The starting design is an antibody Fv modelled against large ribosomal subunit protein uL23 from Francisella tularensis subsp. tularensis, with loops from both VH and VL resting on the target.

Starting design: VH: EVQLVESGGGLVQPGGSLRLSCAASGFEFIWTLMNWVRQAPGKGLEWVGEILDRFRRYTTHYAESVKGRFTISRDDSKNSLYLQMNSLKTEDTAVYYCARGDFPGFDPDGYYYDKDPWGQGTTVTVSS VL: DIVMTQTPLSLSVTPGQPASISCKSSQSLLFPDGESQLNWVLQKPGQSPQRLIYEASNRDSGVPDRFSGSGSGTDFTLKISRVEAEDVGVYYCMQTLDHFTFGQGTKLEIK

Target: MSSQEKLLKTVIRPHVSDKTYGLSDANSTIVFEVARFANKQDVKNAVEKLFEVKVESVNILNVKGKARRFGRVEGGTKAWKKAYVKLAEGHDINFVGAE

In silico complex, binder last:
Amino acid sequence: MSSQEKLLKTVIRPHVSDKTYGLSDANSTIVFEVARFANKQDVKNAVEKLFEVKVESVNILNVKGKARRFGRVEGGTKAWKKAYVKLAEGHDINFVGAE
Amino acid sequence: EVQLVESGGGLVQPGGSLRLSCAASGFEFIWTLMNWVRQAPGKGLEWVGEILDRFRRYTTHYAESVKGRFTISRDDSKNSLYLQMNSLKTEDTAVYYCARGDFPGFDPDGYYYDKDPWGQGTTVTVSS
Amino acid sequence: DIVMTQTPLSLSVTPGQPASISCKSSQSLLFPDGESQLNWVLQKPGQSPQRLIYEASNRDSGVPDRFSGSGSGTDFTLKISRVEAEDVGVYYCMQTLDHFTFGQGTKLEIK
Repeated sequence: MSSQEKLLKTVIRPHVSDKTYGLSDANSTIVFEVARFANKQDVKNAVEKLFEVKVESVNILNVKGKARRFGRVEGGTKAWKKAYVKLAEGHDINFVGAE
Repeated sequence: EVQLVESGGGLVQPGGSLRLSCAASGFEFIWTLMNWVRQAPGKGLEWVGEILDRFRRYTTHYAESVKGRFTISRDDSKNSLYLQMNSLKTEDTAVYYCARGDFPGFDPDGYYYDKDPWGQGTTVTVSS
Repeated sequence: DIVMTQTPLSLSVTPGQPASISCKSSQSLLFPDGESQLNWVLQKPGQSPQRLIYEASNRDSGVPDRFSGSGSGTDFTLKISRVEAEDVGVYYCMQTLDHFTFGQGTKLEIK
């Protein structure tokens, strides 16, 4: 897989919540759903390229997939990564108004 | 519930043009990569092309057999995917399906847990 | 382009007997997370394709456990432990690493 294709597949989408849409003025941190292969540098590079911003820091949280309990739940979700991306001062990404 | 509904198929002469539509519902279309796949009568499945989301600048890619003749577009405000087919050939006769693209290694909403349905398809016949 | 090759192209099976379909890719389908980007798709007569298996071995919701996928990298197998009448149709392997590419299809029929 080319480095260009890897870049396009590193960051999936913003992690959608009411809090995510309320972050534009309150702090410079945006939360993304990212591929399981991604490290901090991968996420930094992808966000900077895709959204044309500068990234100050990235923190990654591994989110566990849904697991079986007593009683069965057919299937489940895989583990995934959540990336907390702090933008450099003067940079912002506005998903609602980005038309 | 995820649904994909293709339309716009019909009979057309060689050299003609036709525009197909795919209406999407039940998922966040604007964050979804989209594909066209076709199946000639009695033949296997063949990928036609893709269009990425707006944050990946709606980048498109096409199978060599259709490059230069087909154009994929989308309208995120209408949750719709389109296939403009020009300079049609008899070899383009097929049922055309739209399908969602994958983000490998991604499952925050149970994407791999849910079915990934295909539509019913729309039939294009290119004949004199 | 990644070429997908299925064998056999046709199977005729007595109900209750096992079936096995092989799929080989011209390039490794491994994604950096260690999962192979290979789906198995079934098209029943007169119907649209439906996904059965994703990432080589994971069954979609509602797919019976008699279906199992295995393999990694370039070599993949779909097994049906006991074929039933409802399993008839054409099975495709499908790579999703770099666009989509399909195998030729394997037609499964009941004897």

All structures and outcomes here are computed predictions, and real binding may differ. Numbering is sequential along each chain. Binder residues carry a VH or VL label, and unlabelled residues belong to the target.

VH Trp31 and VH Phe55 cover a largely hydrophobic patch around Pro14, Phe51 and Phe95, while VH Arg56 hydrogen-bonds to the backbone of Leu8, Val11 and Ile12. From CDR-H3, VH Phe103 and VH Phe106 meet at Ile12. VL Phe31 lies against Met1, Lys9 and Phe37, and VL Glu55 forms a salt bridge with Lys78. Each trial is compared with the baseline, the best design so far.

Trial 1 combines VH P104E/Y113S with VL F31M/D33I and ranks worse. The swaps remove the VL Phe31 ring and the VL Asp33 side chain beside Arg36, along with VH residues that only graze the target. The variant cannot be placed reliably, so the cause stays open.

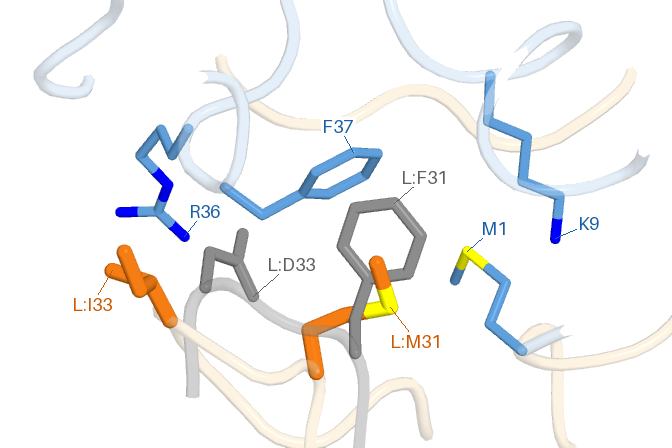
VL F31M/D33I beside Met1, Lys9, Arg36 and Phe37, with old side chains in gray, new ones in orange and target residues in blue. In every panel, a dashed line is a polar contact in that particular model; only those that persist from model to model count as bonds in the text.

Trial 2, VH F106H, is predicted to impair binding. The phenylalanine lies against Ile12, Arg13 and Glu33. Histidine offers less hydrophobic surface, but there is no trustworthy pose to show whether that matters.

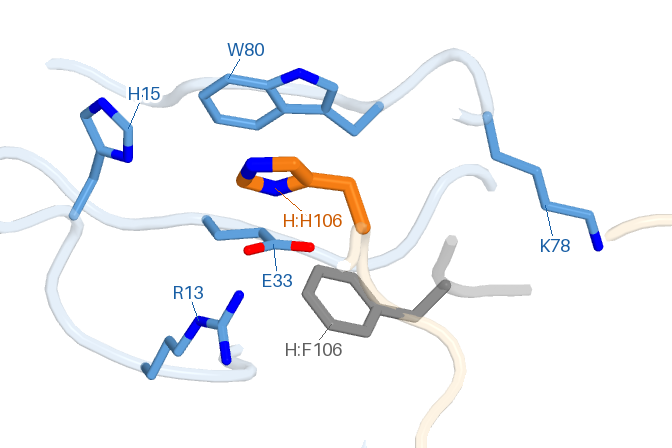
VH F106H near Arg13, His15, Glu33, Lys78 and Trp80, with the old binder laid onto the new pose.

Trial 3, VH F55L/F106H, ranks better and becomes the baseline. VH Leu55 keeps the contacts with Phe51 and Phe95 and adds Arg13. VH His106 stays on Ile12 and hydrogen-bonds to Glu33, which a phenyl ring cannot do. Only the leucine separates this variant from trial 2, so it helps when the histidine is present. Its smaller, branched side chain may fit the patch in a way that lets the histidine settle.

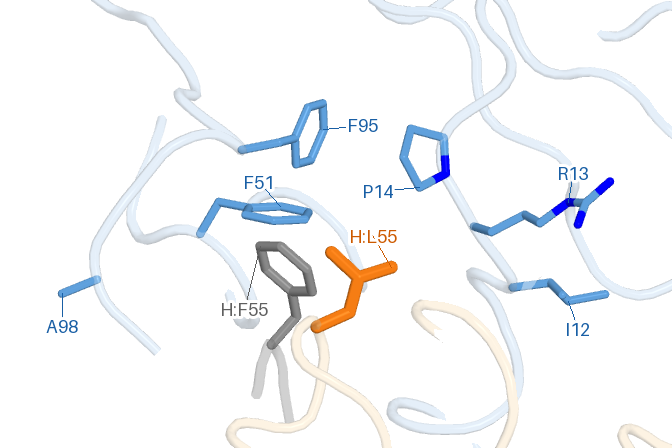
VH F55L among Ile12, Arg13, Pro14, Phe51, Phe95 and Ala98.

In trial 4, VH R54G/F103S is disfavored by the calculation. VH Arg54 bonds to the Phe95 backbone and leans on Val96, whereas glycine only brushes Val96. VH Ser103 nearly lets go of Ile12. The pose moves, and VH Arg56 and VH His106 also stop packing against Ile12, suggesting that the shortened side chains leave too little to hold the loops in place.

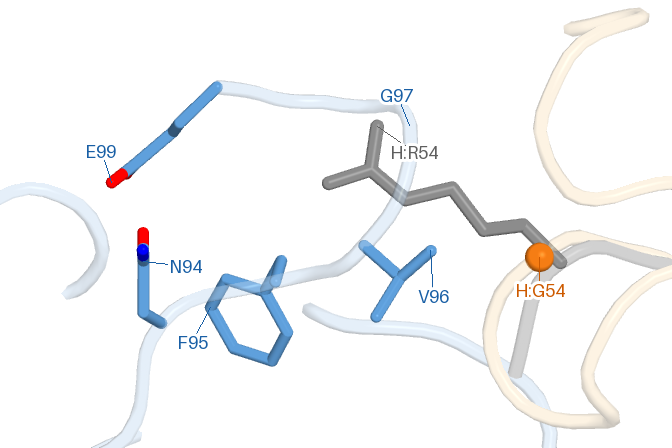
VH R54G beside Asn94, Phe95, Val96, Gly97 and Glu99.

Trial 5 makes VH Y58Q/F103I/G105Y with VL L97V and is predicted to be harmful. VH Ile103 still reaches Ile12, VL Val97 keeps the backbone hydrogen bond to Lys9, and VH position 58 has no stable contact either way. VH Tyr105 puts a large ring against Arg13 where there was no side chain. That bulk may explain why the binder shifts and VH His106 leaves Ile12, though no swap is tested alone.

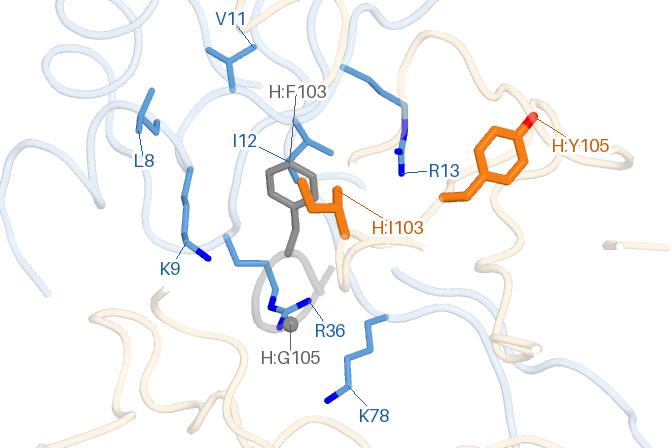
VH F103I/G105Y with Leu8, Lys9, Val11, Ile12, Arg13, Arg36 and Lys78.

Trial 6, VH R54K, ranks slightly better and is carried forward. Lysine keeps the positive charge and the hydrogen bond to the Phe95 backbone while giving up the packing against Val96. A long, flexible donor seems sufficient here, although the contacts do not explain the small gain.

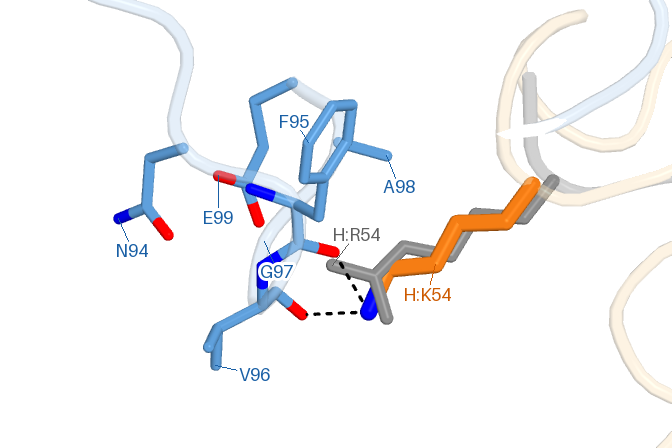
VH R54K alongside the target stretch from Asn94 to Glu99.

Trial 7 joins VH L55F/H106Y/D114E to VL L97Y, and the calculation disfavors it. In a shifted pose, VH Glu114 gains a salt bridge with Arg68 and VL Tyr97 bonds to the Met1 backbone. However, VH Phe55 lacks the leucine's contacts with Arg13 and Pro14, and VH Tyr106 lacks the bond to Glu33. The new contacts apparently fail to make up for a poorer fit at the center.

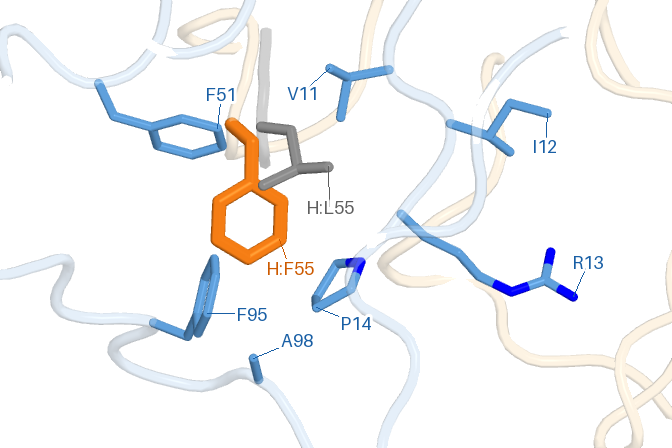
VH L55F among Val11, Ile12, Arg13, Pro14, Phe51, Phe95 and Ala98.

Trial 8, VH I30R, ranks about the same, and the baseline stays. The isoleucine has no lasting contact, while arginine forms a salt bridge and a backbone hydrogen bond with Glu99. Meanwhile the bridge from VH Glu28 to Arg13 disappears. The changes may cancel, and an exposed ion pair at a chain end is often worth little.

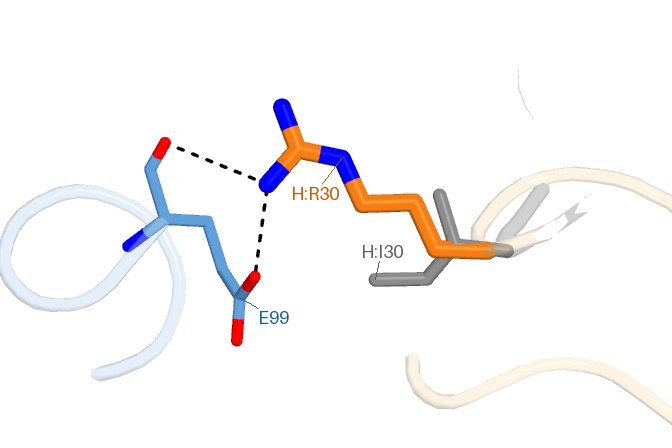
VH I30R next to Glu99.

In trial 9, VH G110Q with VL L97D is predicted to impair binding. VH Gln110 gains contact with Lys78, but VL Asp97 loses the leucine's backbone bond to Lys9 and most of its contact with Met1. The binder moves, and VH His106 loses its bond to Glu33. A carboxylate is plausibly a poor neighbor for methionine, though replacing the glycine could also strain CDR-H3.

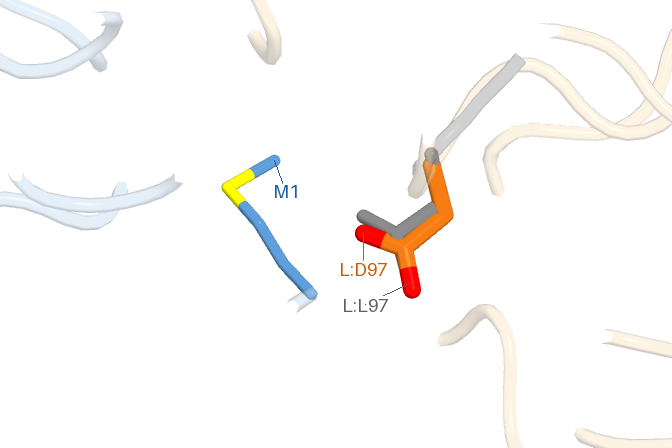
VL L97D near Met1, with the old binder laid onto the new pose.

Trial 10, VH E28D/I30R/D114R with VL P32L, is slightly favored, and all four swaps enter the baseline. VL Leu32 keeps the proline's contacts with Met1 and Phe37 and extends to Lys6. The shorter VH Asp28 loses the bridge to Arg13, VH Arg30 only skims Gly97 and Ala98, and VH Arg114 finds no stable partner. Elsewhere, VH Phe103 gains Lys9 and VH Tyr112 pairs its backbone with that of Gly76. The added packing may account for the gain, but no single swap can be credited.

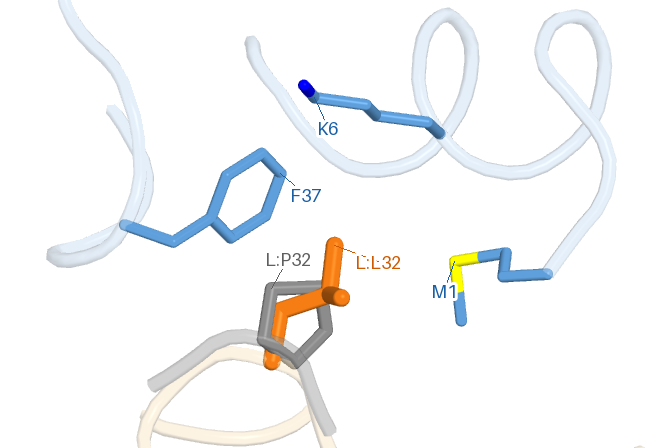
VL P32L against Met1, Lys6 and Phe37.

Trial 11, VH F103S/H106F, ranks worse. Serine gives up the packing against Lys9 and Ile12, and in the altered pose VH Phe106 sits by Thr77 and Lys78, having left Ile12 and Glu33. Neither position now covers Ile12, a likely reason for the decline.

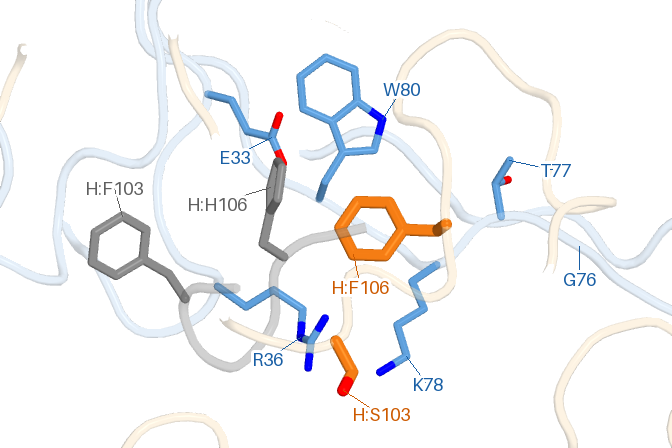
VH F103S/H106F with Glu33, Arg36, Gly76, Thr77, Lys78 and Trp80, the old binder laid onto the new pose.

For trial 12, VH R30V/R57V is predicted to be harmful. VH position 30 is marginal with either residue. VH Arg57, however, donates a hydrogen bond to the Leu50 backbone, which a valine side chain cannot do. That loss is the more obvious suspect, although the swaps are not separated.

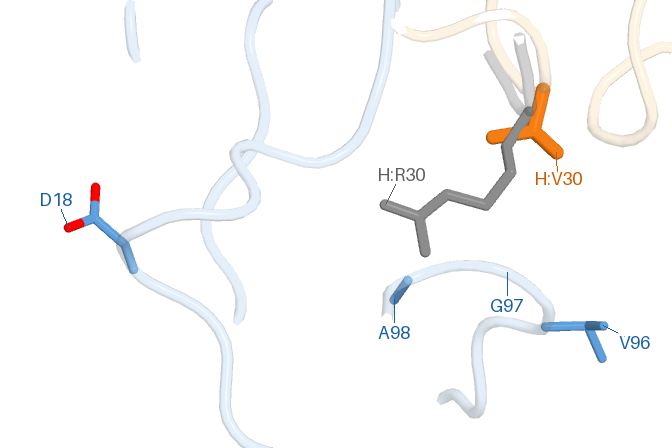
VH R30V near Asp18, Val96, Gly97 and Ala98.

Trial 13, VH Y112S, is predicted to be harmless but brings no gain and is not kept. The backbone bond to Gly76 goes, while VH Lys54 trades its bond to Val96 for the backbones of Phe95 and Ala98. The tyrosine appears dispensable, or else the rearrangement offsets its loss.

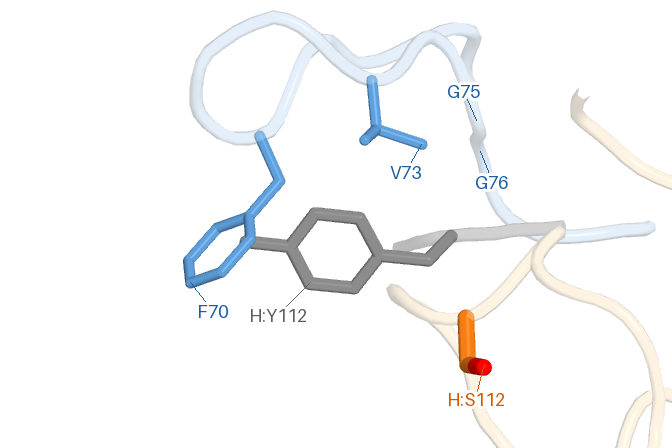
VH Y112S near Phe70, Val73, Gly75 and Gly76.

Trial 14, VH W31F, leaves the ranking essentially unchanged, so the baseline keeps tryptophan. Phenylalanine rests on Arg13 and Pro14 just as the larger ring does. An aromatic face seems to be enough there, with no evident need for the indole nitrogen.

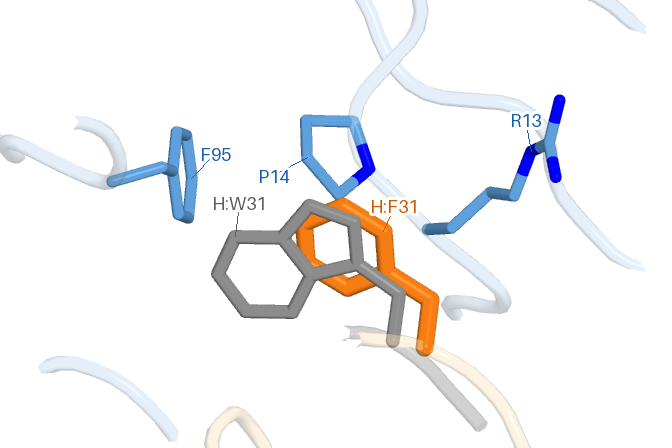
VH W31F beside Arg13, Pro14 and Phe95.

In trial 15, VL F31M is disfavored by the calculation. Methionine retains Met1 and Phe37 but loses Lys9, and neighboring VL Leu32 comes off Met1. This single swap suggests that hydrophobicity alone is insufficient, and that a broad, rigid ring spans the patch better than a flexible chain.

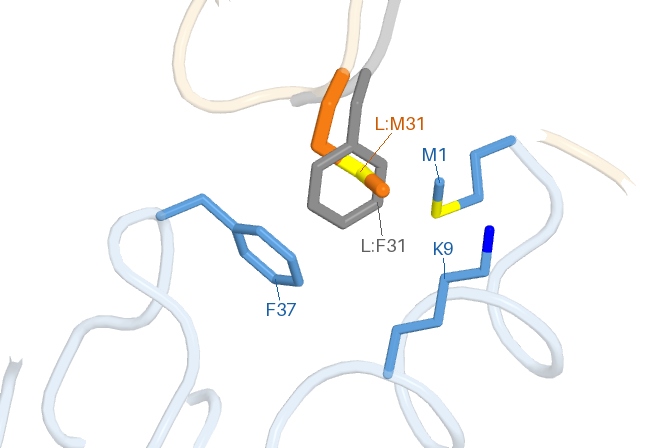
VL F31M with Met1, Lys9 and Phe37.

Trial 16 combines VH D28N/R30S/H106Y with VL F31Y and ranks far worse. No dependable pose emerges, so the new contacts are unknown. VH Asp28 and VH Arg30 make little contact in the baseline, which casts suspicion on the tyrosines. One replaces the histidine bonded to Glu33, and the other adds a hydroxyl to the ring lying on Met1, Lys9 and Phe37.

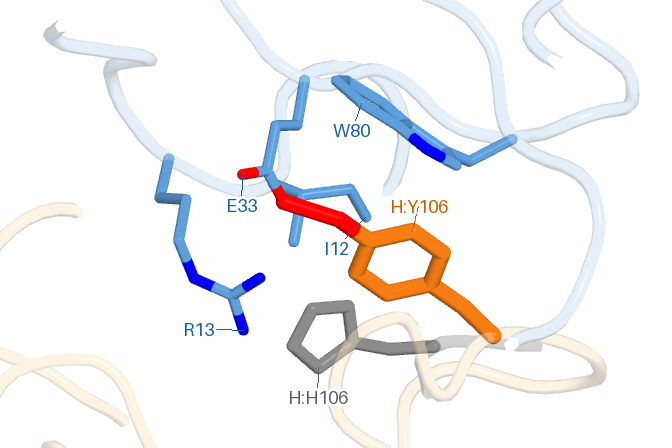
VH H106Y near Ile12, Arg13, Glu33 and Trp80.

Trial 17, VH F103S/H106F/Y111G with VL L32P, is predicted to impair binding severely. As in trial 11, VH positions 103 and 106 both leave Ile12, although the backbone of VH Phe106 now bonds to Arg13 and Glu33. VH Gly111 loses the tyrosine's backbone bond to Gly76 and its packing against Thr77, and VL Pro32 falls short of Lys6. The pose shifts, probably because several supports weaken together.

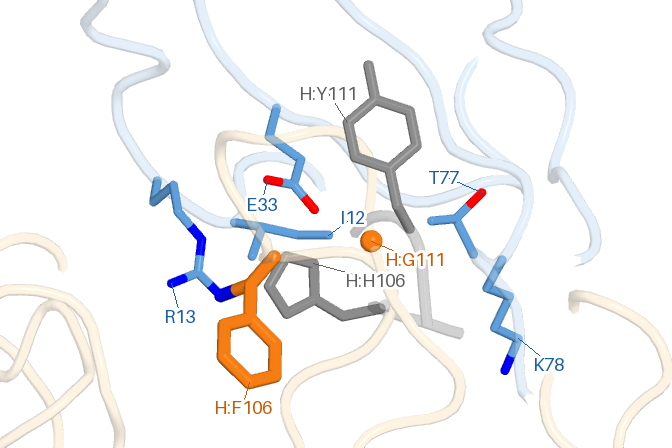
VH H106F/Y111G with Ile12, Arg13, Glu33, Thr77 and Lys78, the old binder laid onto the new pose.

Trial 18 pairs VH D107N with VL E55Y and ranks worse. VH position 107 touches the target only lightly before and after, but VL Tyr55 offers nothing in place of the salt bridge to Lys78. The binder moves, and the bridge from VL Asp33 to Arg36 breaks as well. Both swaps remove negative charge near a basic surface, which plausibly explains the result.

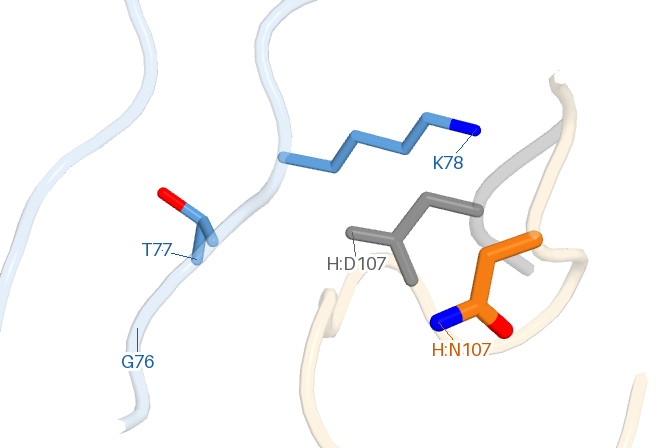
VH D107N beside Gly76, Thr77 and Lys78.

The best design overall is the baseline set in trial 10, carrying VH E28D/I30R/R54K/F55L/F106H/D114R and VL P32L. It ranks far better than the starting design, and its interface is predicted with moderate confidence.

Final design: VH: EVQLVESGGGLVQPGGSLRLSCAASGFDFRWTLMNWVRQAPGKGLEWVGEILDKLRRYTTHYAESVKGRFTISRDDSKNSLYLQMNSLKTEDTAVYYCARGDFPGHDPDGYYYRKDPWGQGTTVTVSS VL: DIVMTQTPLSLSVTPGQPASISCKSSQSLLFLDGESQLNWVLQKPGQSPQRLIYEASNRDSGVPDRFSGSGSGTDFTLKISRVEAEDVGVYYCMQTLDHFTFGQGTKLEIK

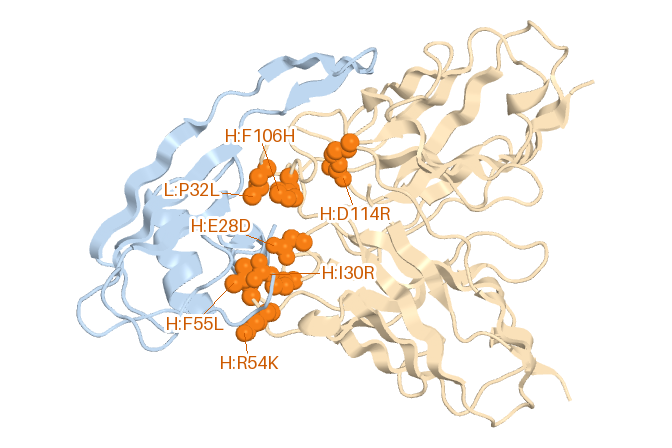
The whole final complex, with the target in pale blue, the binder in pale orange and side chains that differ from the start as orange spheres.

The predictions favor a binder that covers Ile12, Arg13 and Pro14 with well-fitted side chains. That means leucine at VH 55, reaching across to Phe51 and Phe95, and alongside it histidine at VH 106, touching Ile12 while bonding to Glu33. Phenylalanine at VH 103 and either tryptophan or phenylalanine at VH 31 complete this center. Around Met1, Lys6, Lys9 and Phe37, they favor phenylalanine at VL 31 and, less certainly, leucine at VL 32.

Beyond these patches, the favored designs offer long, basic donors at VH 54, 56 and 57 to the target's backbone, acids at VL 33 and VL 55 to Arg36 and Lys78, and VH Tyr111 to Gly76 and Thr77. Variants that shrink VH 54, 57 or 103, put tyrosine at VH 106, place an acid at VL 97 or remove the acids near Lys78 all rank worse, though that evidence comes from combined swaps. Extra salt bridges at the rim bring no clear predicted benefit and are a poor trade for the central contacts.